The target is PTS sugar transporter subunit IIA from Alcaligenaceae.

Target sequence: MVRVVLVMHQPLGSAFAHCAGHVLGCEPDIVLMDITPADSPEDKVIQLQAILAEAPATLVLTDIFGATPFNIARKAVEATQAQGARAELVTGTNLCMIIKALTGPRDNLQELVELVRASGAKGIVSACCTT

Starting nanobody (VHH), numbered sequentially along the chain: QVQLVETGGGLVQPGGSLKLSCAASGSILRKHLMGWYRQAPGKQRELVATMYGDFKILSEDSVKGRFTISRDNAKNTVYLQMNSLKPEDTAVYYCNAIAHRPRFSDYWGQGTQVTVSS

The predicted pose of the binder on its target:
Amino acid sequence: MVRVVLVMHQPLGSAFAHCAGHVLGCEPDIVLMDITPADSPEDKVIQLQAILAEAPATLVLTDIFGATPFNIARKAVEATQAQGARAELVTGTNLCMIIKALTGPRDNLQELVELVRASGAKGIVSACCTT
Amino acid sequence: QVQLVETGGGLVQPGGSLKLSCAASGSILRKHLMGWYRQAPGKQRELVATMYGDFKILSEDSVKGRFTISRDNAKNTVYLQMNSLKPEDTAVYYCNAIAHRPRFSDYWGQGTQVTVSS
């Protein structure tokens, strides 16, 4: 089963997990790593590596591409892949993506990644009252 | 709620060994991120070792091959085995547990002093 990990600016990962729990009616199967300015990025990379390496496959979701949580996640994912465990990283996360990650096919990491990206894009609509 | 209590610190000669224990008052699930930190006088607290489930990482090159982190879930306890101790290992050692469900929470012990001196 693909593990789902949120690596985001505090309190965003925790807030997303709370909201996902509300939408799904149960405690979401999510591992959280909220990042603060006081955190040592080097320590967080090591801690995230332990989480990723413990599972055979992991989907990591981050908020802003290029920010500190992304850089921590990228380094941990790269180190994990070098050790033979599978991990993928997707950025720009919205709630639709998280719901899809939890409800989609969790036996195929690459398929889940594509479905999560598609769900995120589908959830972005410019709603208009006129044609 | 998790409470963490470190024991096993003390004074030891260079080359000696100590085993630190971190007893939890709450349940430590396999999915808690466990760690040992140390803080020498006048220095910042630093990560020594971490583990998640059965996966273990030692963060300092200077402790690789000398220190081992382990867990006994039946005793609700995390250990740090420290061998071939050096004066630079002198510090207060802290146990840390991170709960990651349903929300992110950090738990810290009060620390145990390790002193490596002749």

All structures and binding effects described here are computed predictions, not measurements.

The first mutant is Y52W, in the binder's CDR2, where the tyrosine rests on target helix residues A50, I51 and E54. The prediction for Y52W lists its effect on binding as strongly unfavorable. No reliable bound arrangement emerges, possibly because the larger indole does not fit against the helix. The starting sequence remains the working design.

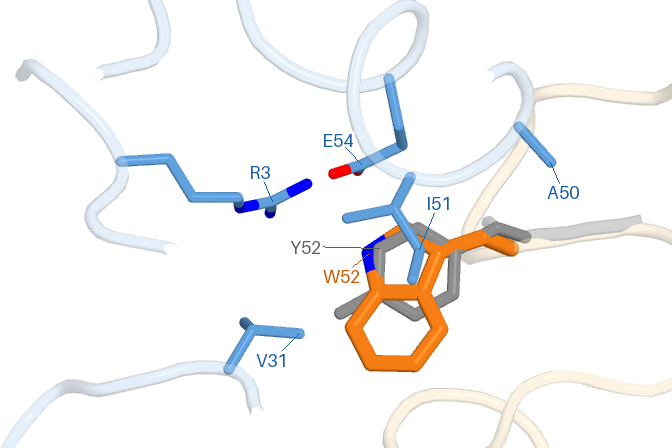
Y52W near target A50, I51 and E54, with the old side chain in gray, the new one in orange and target residues in blue. The close-ups each come from a single predicted structure, whose polar contacts are dashed; the text counts only contacts that most of the models share.

F55L replaces another CDR2 ring, which lies against target A50, A53 and E54. For this binder, F55L is predicted to hinder binding severely. The complex cannot be modelled with confidence, so there are no contacts to explain the loss. F55 stays.

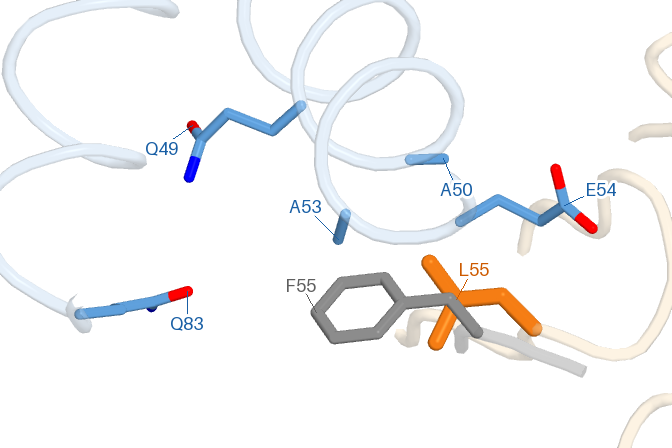
F55L beside target A50, A53 and E54.

In CDR3, F104Y adds a hydroxyl to a ring that touches target strand residues L32 and M33. A quick pass on F104Y suggests it helps predicted binding. The tyrosine keeps both contacts, reaches target D34 and hydrogen-bonds to target K44, so its polar tip probably suits these charged neighbors. Y104 enters the working design.

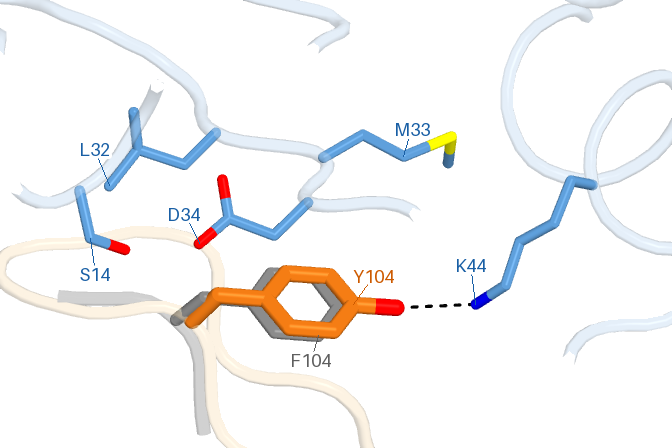
F104Y with target L32, M33, D34 and K44.

F55A cuts the ring over target A50, A53 and E54 down to a methyl group. The computed effect of F55A on binding is favorable. Alanine touches the same three residues, so the ring appears unnecessary. Since leucine fares much worse than either, shape probably matters as well as size. A55 is carried forward.

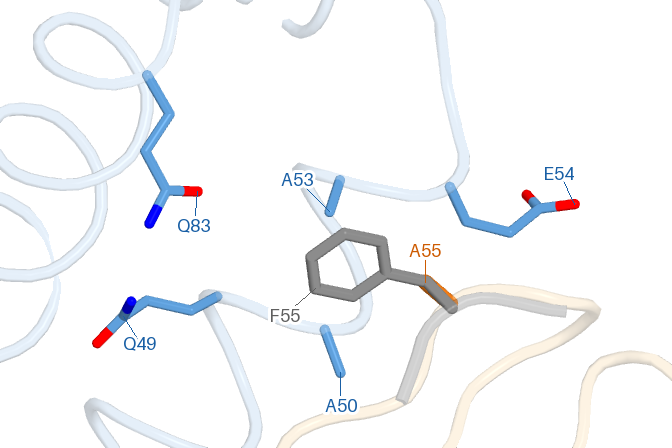
F55A beside target A50, A53 and E54.

Y52Q puts a flexible amide in place of the ring on target A50, I51 and E54. For this binder, Y52Q is expected to hinder binding greatly. The nanobody has no dependable placement, perhaps because glutamine cannot cover this largely nonpolar patch as a flat ring does. The swap is dropped.

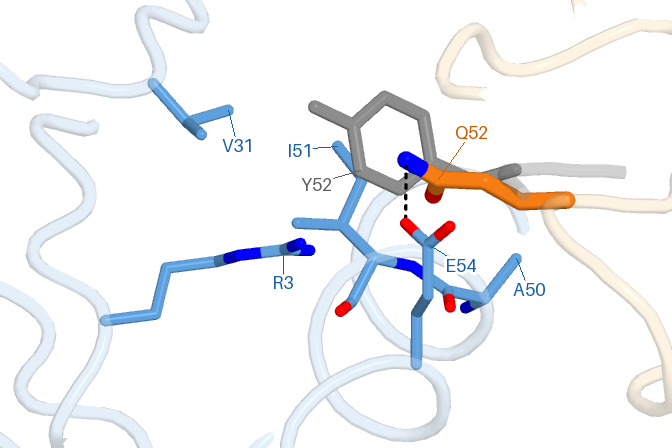
Y52Q near target A50, I51 and E54.

Y52F/P102G removes the hydroxyl from that same ring and replaces a CDR3 proline that only grazes target L32. On a quick pass, Y52F/P102G seems to help modelled binding. F52 retains target A50, I51 and E54, while G102 brushes target S14, E27 and L32. A more hydrophobic ring or a freer loop could be responsible, but the two cannot be separated here. Both swaps are kept.

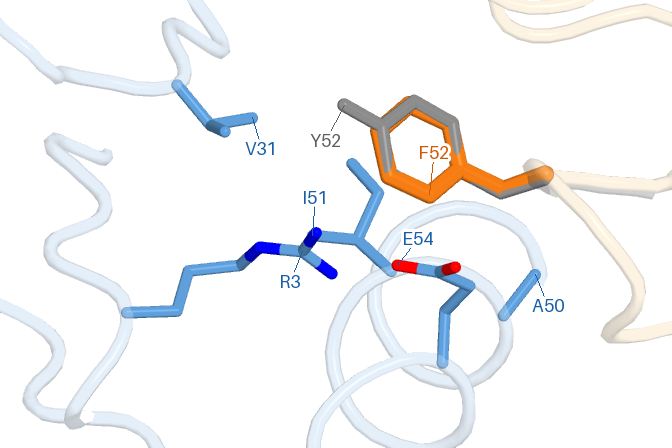
Y52F near target A50, I51 and E54.

I57V shortens a CDR2 side chain seated on target I46, Q49 and A50. The prediction for I57V puts its effect on binding at about null. Valine reaches all three, suggesting that the extra carbon contributes little. The working design keeps I57.

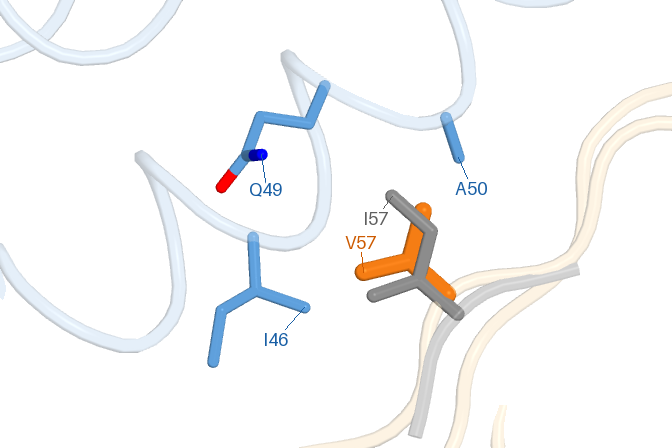
I57V against target I46, Q49 and A50.

F52N/R103L changes the ring on target A50, I51 and E54, along with a CDR3 arginine in faint contact with target S14 and L32. For this binder, the pair is predicted to hinder binding severely. No trustworthy complex results. Loss of the ring would agree with Y52Q, although R103L may contribute. Neither swap is kept.

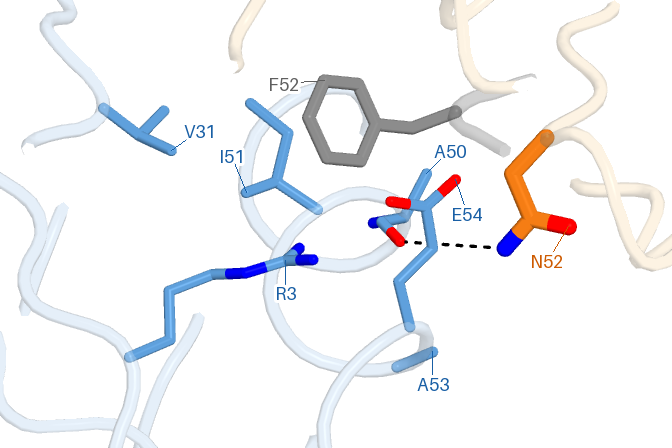
F52N near target V31, A50, I51 and E54.

H100T alters a CDR3 residue that leans on target V31 and L32 and shares a backbone-to-backbone hydrogen bond with the latter. At a quick look, H100T seems to help predicted binding. Threonine preserves that bond and the packing on target V31. Its β-branched shape may favor an extended backbone beside the target strand, though no new contact explains the gain. T100 joins the working design.

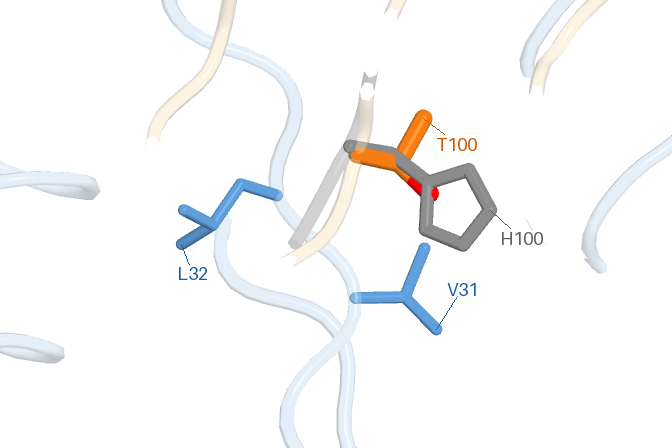
H100T alongside target V31 and L32.

I57L moves the branch point of the side chain on target I46, Q49 and A50. The computed effect of I57L on binding is essentially null. Leucine has the same partners, so this spot appears indifferent to branching. I57 stays.

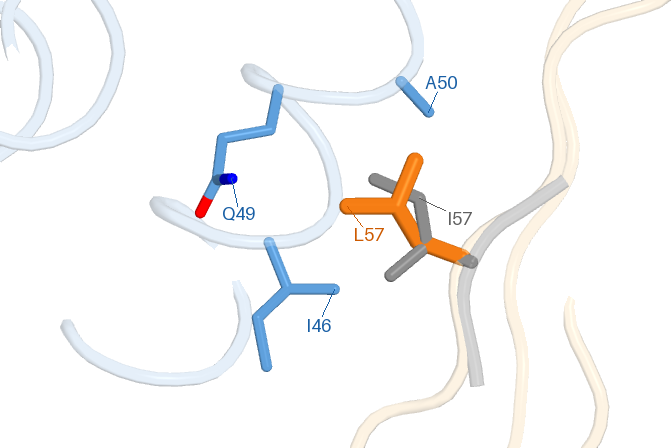
I57L against target I46, Q49 and A50.

I57F brings a ring to the isoleucine's place on target I46, Q49 and A50. For this binder, I57F is modelled as roughly binding-neutral. The ring gives up target I46 and picks up target A53, which may be an even trade. It is not adopted.

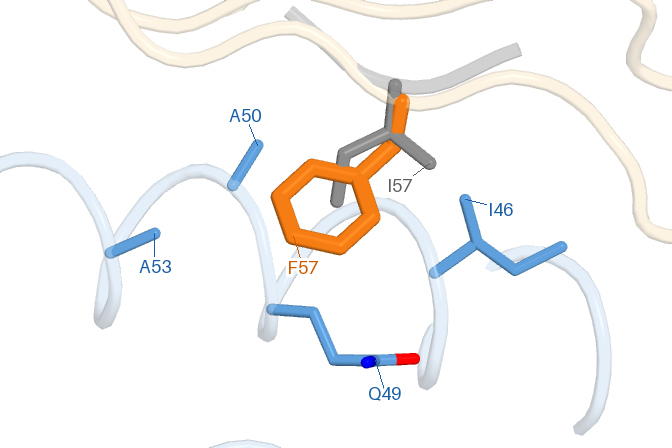
I57F against target I46, Q49, A50 and A53.

H32Y/F52Y/I57F spans two binder loops. H32 in CDR1 has no consistent partner, F52 now touches target V31, A50, I51 and E54, and I57 sits on target I46, Q49 and A50. On a quick pass, the triple mutant seems neutral for predicted binding. Y32 also lacks a steady contact, Y52 loses target V31, and F57 adds target A53. These shifts may be minor or may cancel, and the working design is unchanged.

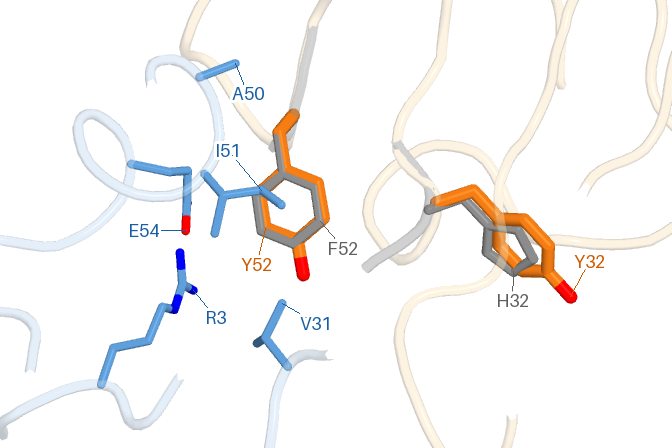
F52Y and H32Y, shown with target V31, A50, I51 and E54.

The next mutant is L33I/Y104N/D106E. Binder L33, in CDR1, contacts target Q47 and I51. Y104 covers target L32, M33 and D34, hydrogen-bonds to target K44 and has a backbone hydrogen bond with target S14. D106, in CDR3, has no lasting contact. The prediction lists the combined effect on binding as favorable.

I33 keeps the leucine's partners and E106 remains unengaged. N104 loses the bonds to target K44 and S14, but hydrogen-bonds to the backbone of target L32 and D34 while touching target L32 and M33. Elsewhere, binder R101 is no longer near the like-charged target R3, binder D54 approaches the like-charged target E54, and binder T50 loses target Q47. An amide pairing with the strand backbone is a plausible benefit, but no single swap can take the credit. All three are carried forward.

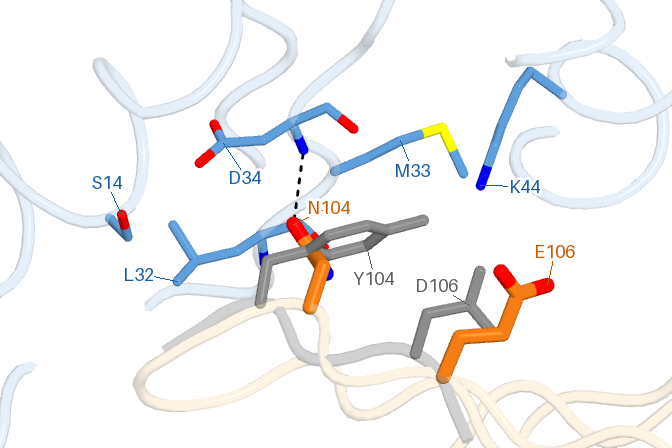
Y104N and D106E, shown with target S14, L32, M33, D34 and K44.

A55L/I98H enlarges the alanine on target A50, A53 and E54 and replaces a CDR3 isoleucine that skims target K44 and Q47. For this binder, A55L/I98H is expected to hinder binding greatly. L55 misses target A50, and H98 only grazes target K44. Binder N104 gains packing on target D34 but loses it on target L32 and M33, along with its bond to the L32 backbone. The pair may unsettle both the helix and strand contacts, and it is discarded.

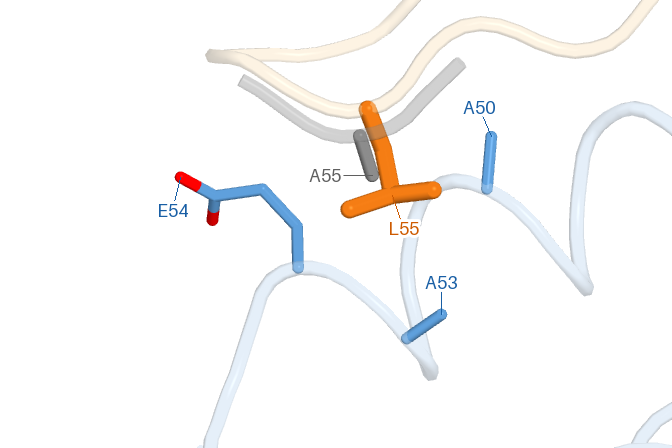
A55L beside target A50, A53 and E54.

G102K adds a long, positively charged side chain where the CDR3 glycine lightly meets target S14 and L32. At a quick look, G102K seems binding-neutral in the prediction. Lysine merely brushes target S14, E27 and L32 and forms no salt bridge, so it is probably too peripheral to matter. G102 stays.

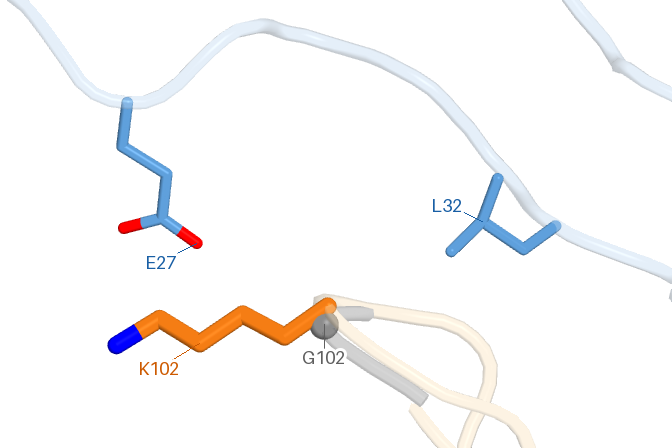
G102K near target E27 and L32.

A55L alone replaces the methyl group facing target A50, A53 and E54. The computed effect of A55L on binding is unfavorable. Leucine touches all three, but binder T50 loses target I46, hinting that the branched side chain shifts CDR2 on the helix. The loss is smaller than with A55L/I98H, which suggests that I98H adds harm in that pair. A55 is retained.

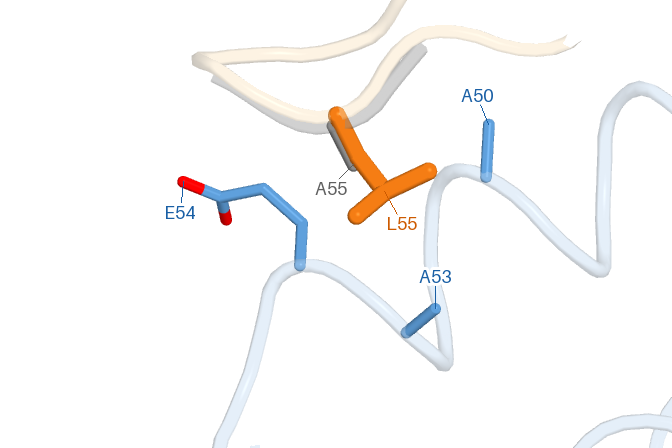
A55L with target A50, A53 and E54.

F52Y restores the hydroxyl to the ring on target A50, I51 and E54. For this binder, F52Y is predicted to be about binding-neutral. The contacts are unchanged, so the six-membered ring seems to be what counts. This hints that P102G contributes to the earlier Y52F/P102G gain, although the surrounding sequence now differs. F52 stays.

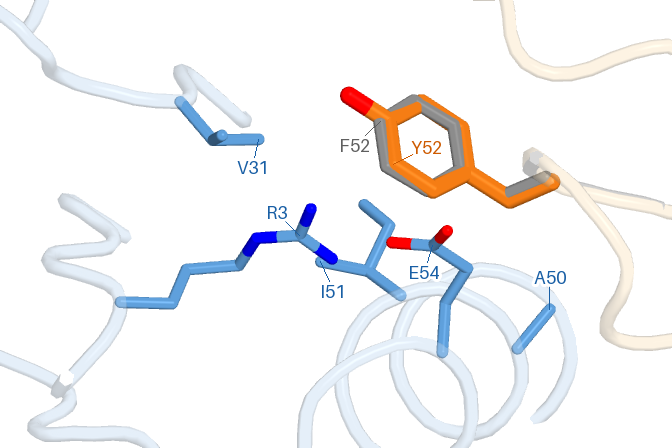
F52Y near target A50, I51 and E54.

G53R places an arginine at a CDR2 glycine in marginal contact with target E54. On a quick pass, G53R seems to hurt modelled binding badly. R53 lies against target E54 and forms a salt bridge and a backbone hydrogen bond with it, but also comes close to the positively charged target R3. Binder N104 loses its packing on target L32 and M33 and its bond to the L32 backbone. Repulsion, or the loss of glycine's backbone freedom, may outweigh the new bonds. G53 is kept.

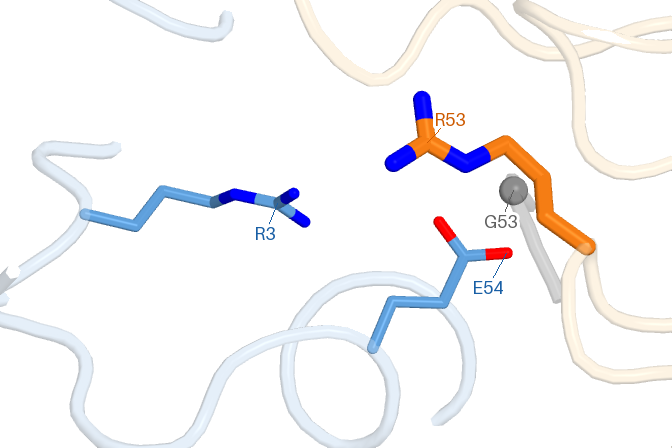
G53R with target R3 and E54.

The best design overall is L33I/Y52F/F55A/H100T/P102G/F104N/D106E. It is predicted to bind far better than the starting nanobody, and its interface is modelled with confidence.

Final sequence: QVQLVETGGGLVQPGGSLKLSCAASGSILRKHIMGWYRQAPGKQRELVATMFGDAKILSEDSVKGRFTISRDNAKNTVYLQMNSLKPEDTAVYYCNAIATRGRNSEYWGQGTQVTVSS

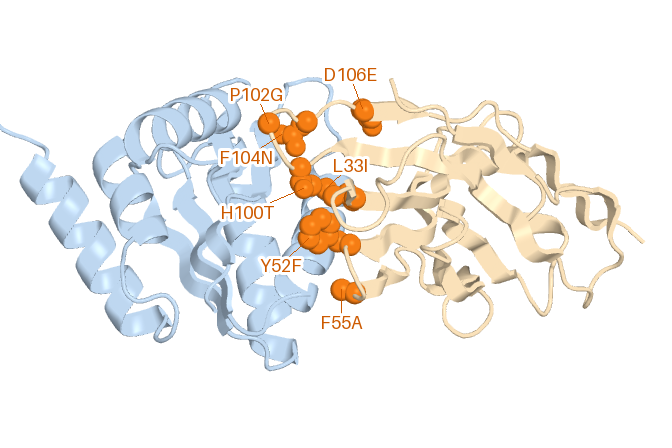
The whole final complex, with the target in pale blue, the binder in pale orange and side chains that differ from the start as orange spheres.

The predictions favor a binder that holds two target surfaces at once. Along the target helix from D43 to E54, they favor mostly nonpolar packing: phenylalanine or tyrosine at binder position 52, alanine at 55, and a hydrophobic residue at 57, where isoleucine, valine, leucine and phenylalanine perform alike. Binder I33, L47, T50 and S59 complete this face, and binder Y37 hydrogen-bonds to target Q47.

Along target D29 to D34, they favor CDR3 residues that bond to the backbone. Compact, polar T100 and N104 both do so, though N104 is tested only alongside other swaps. Binder R101, never varied, bonds to the backbone of target I30 and forms a salt bridge with target D29.

The predictions disfavor tryptophan or an amide at binder position 52, leucine at 55, arginine at 53 and probably histidine at 98. They also argue against accepting a new local contact, even a salt bridge, when CDR3 loses part of its hold on the target strand.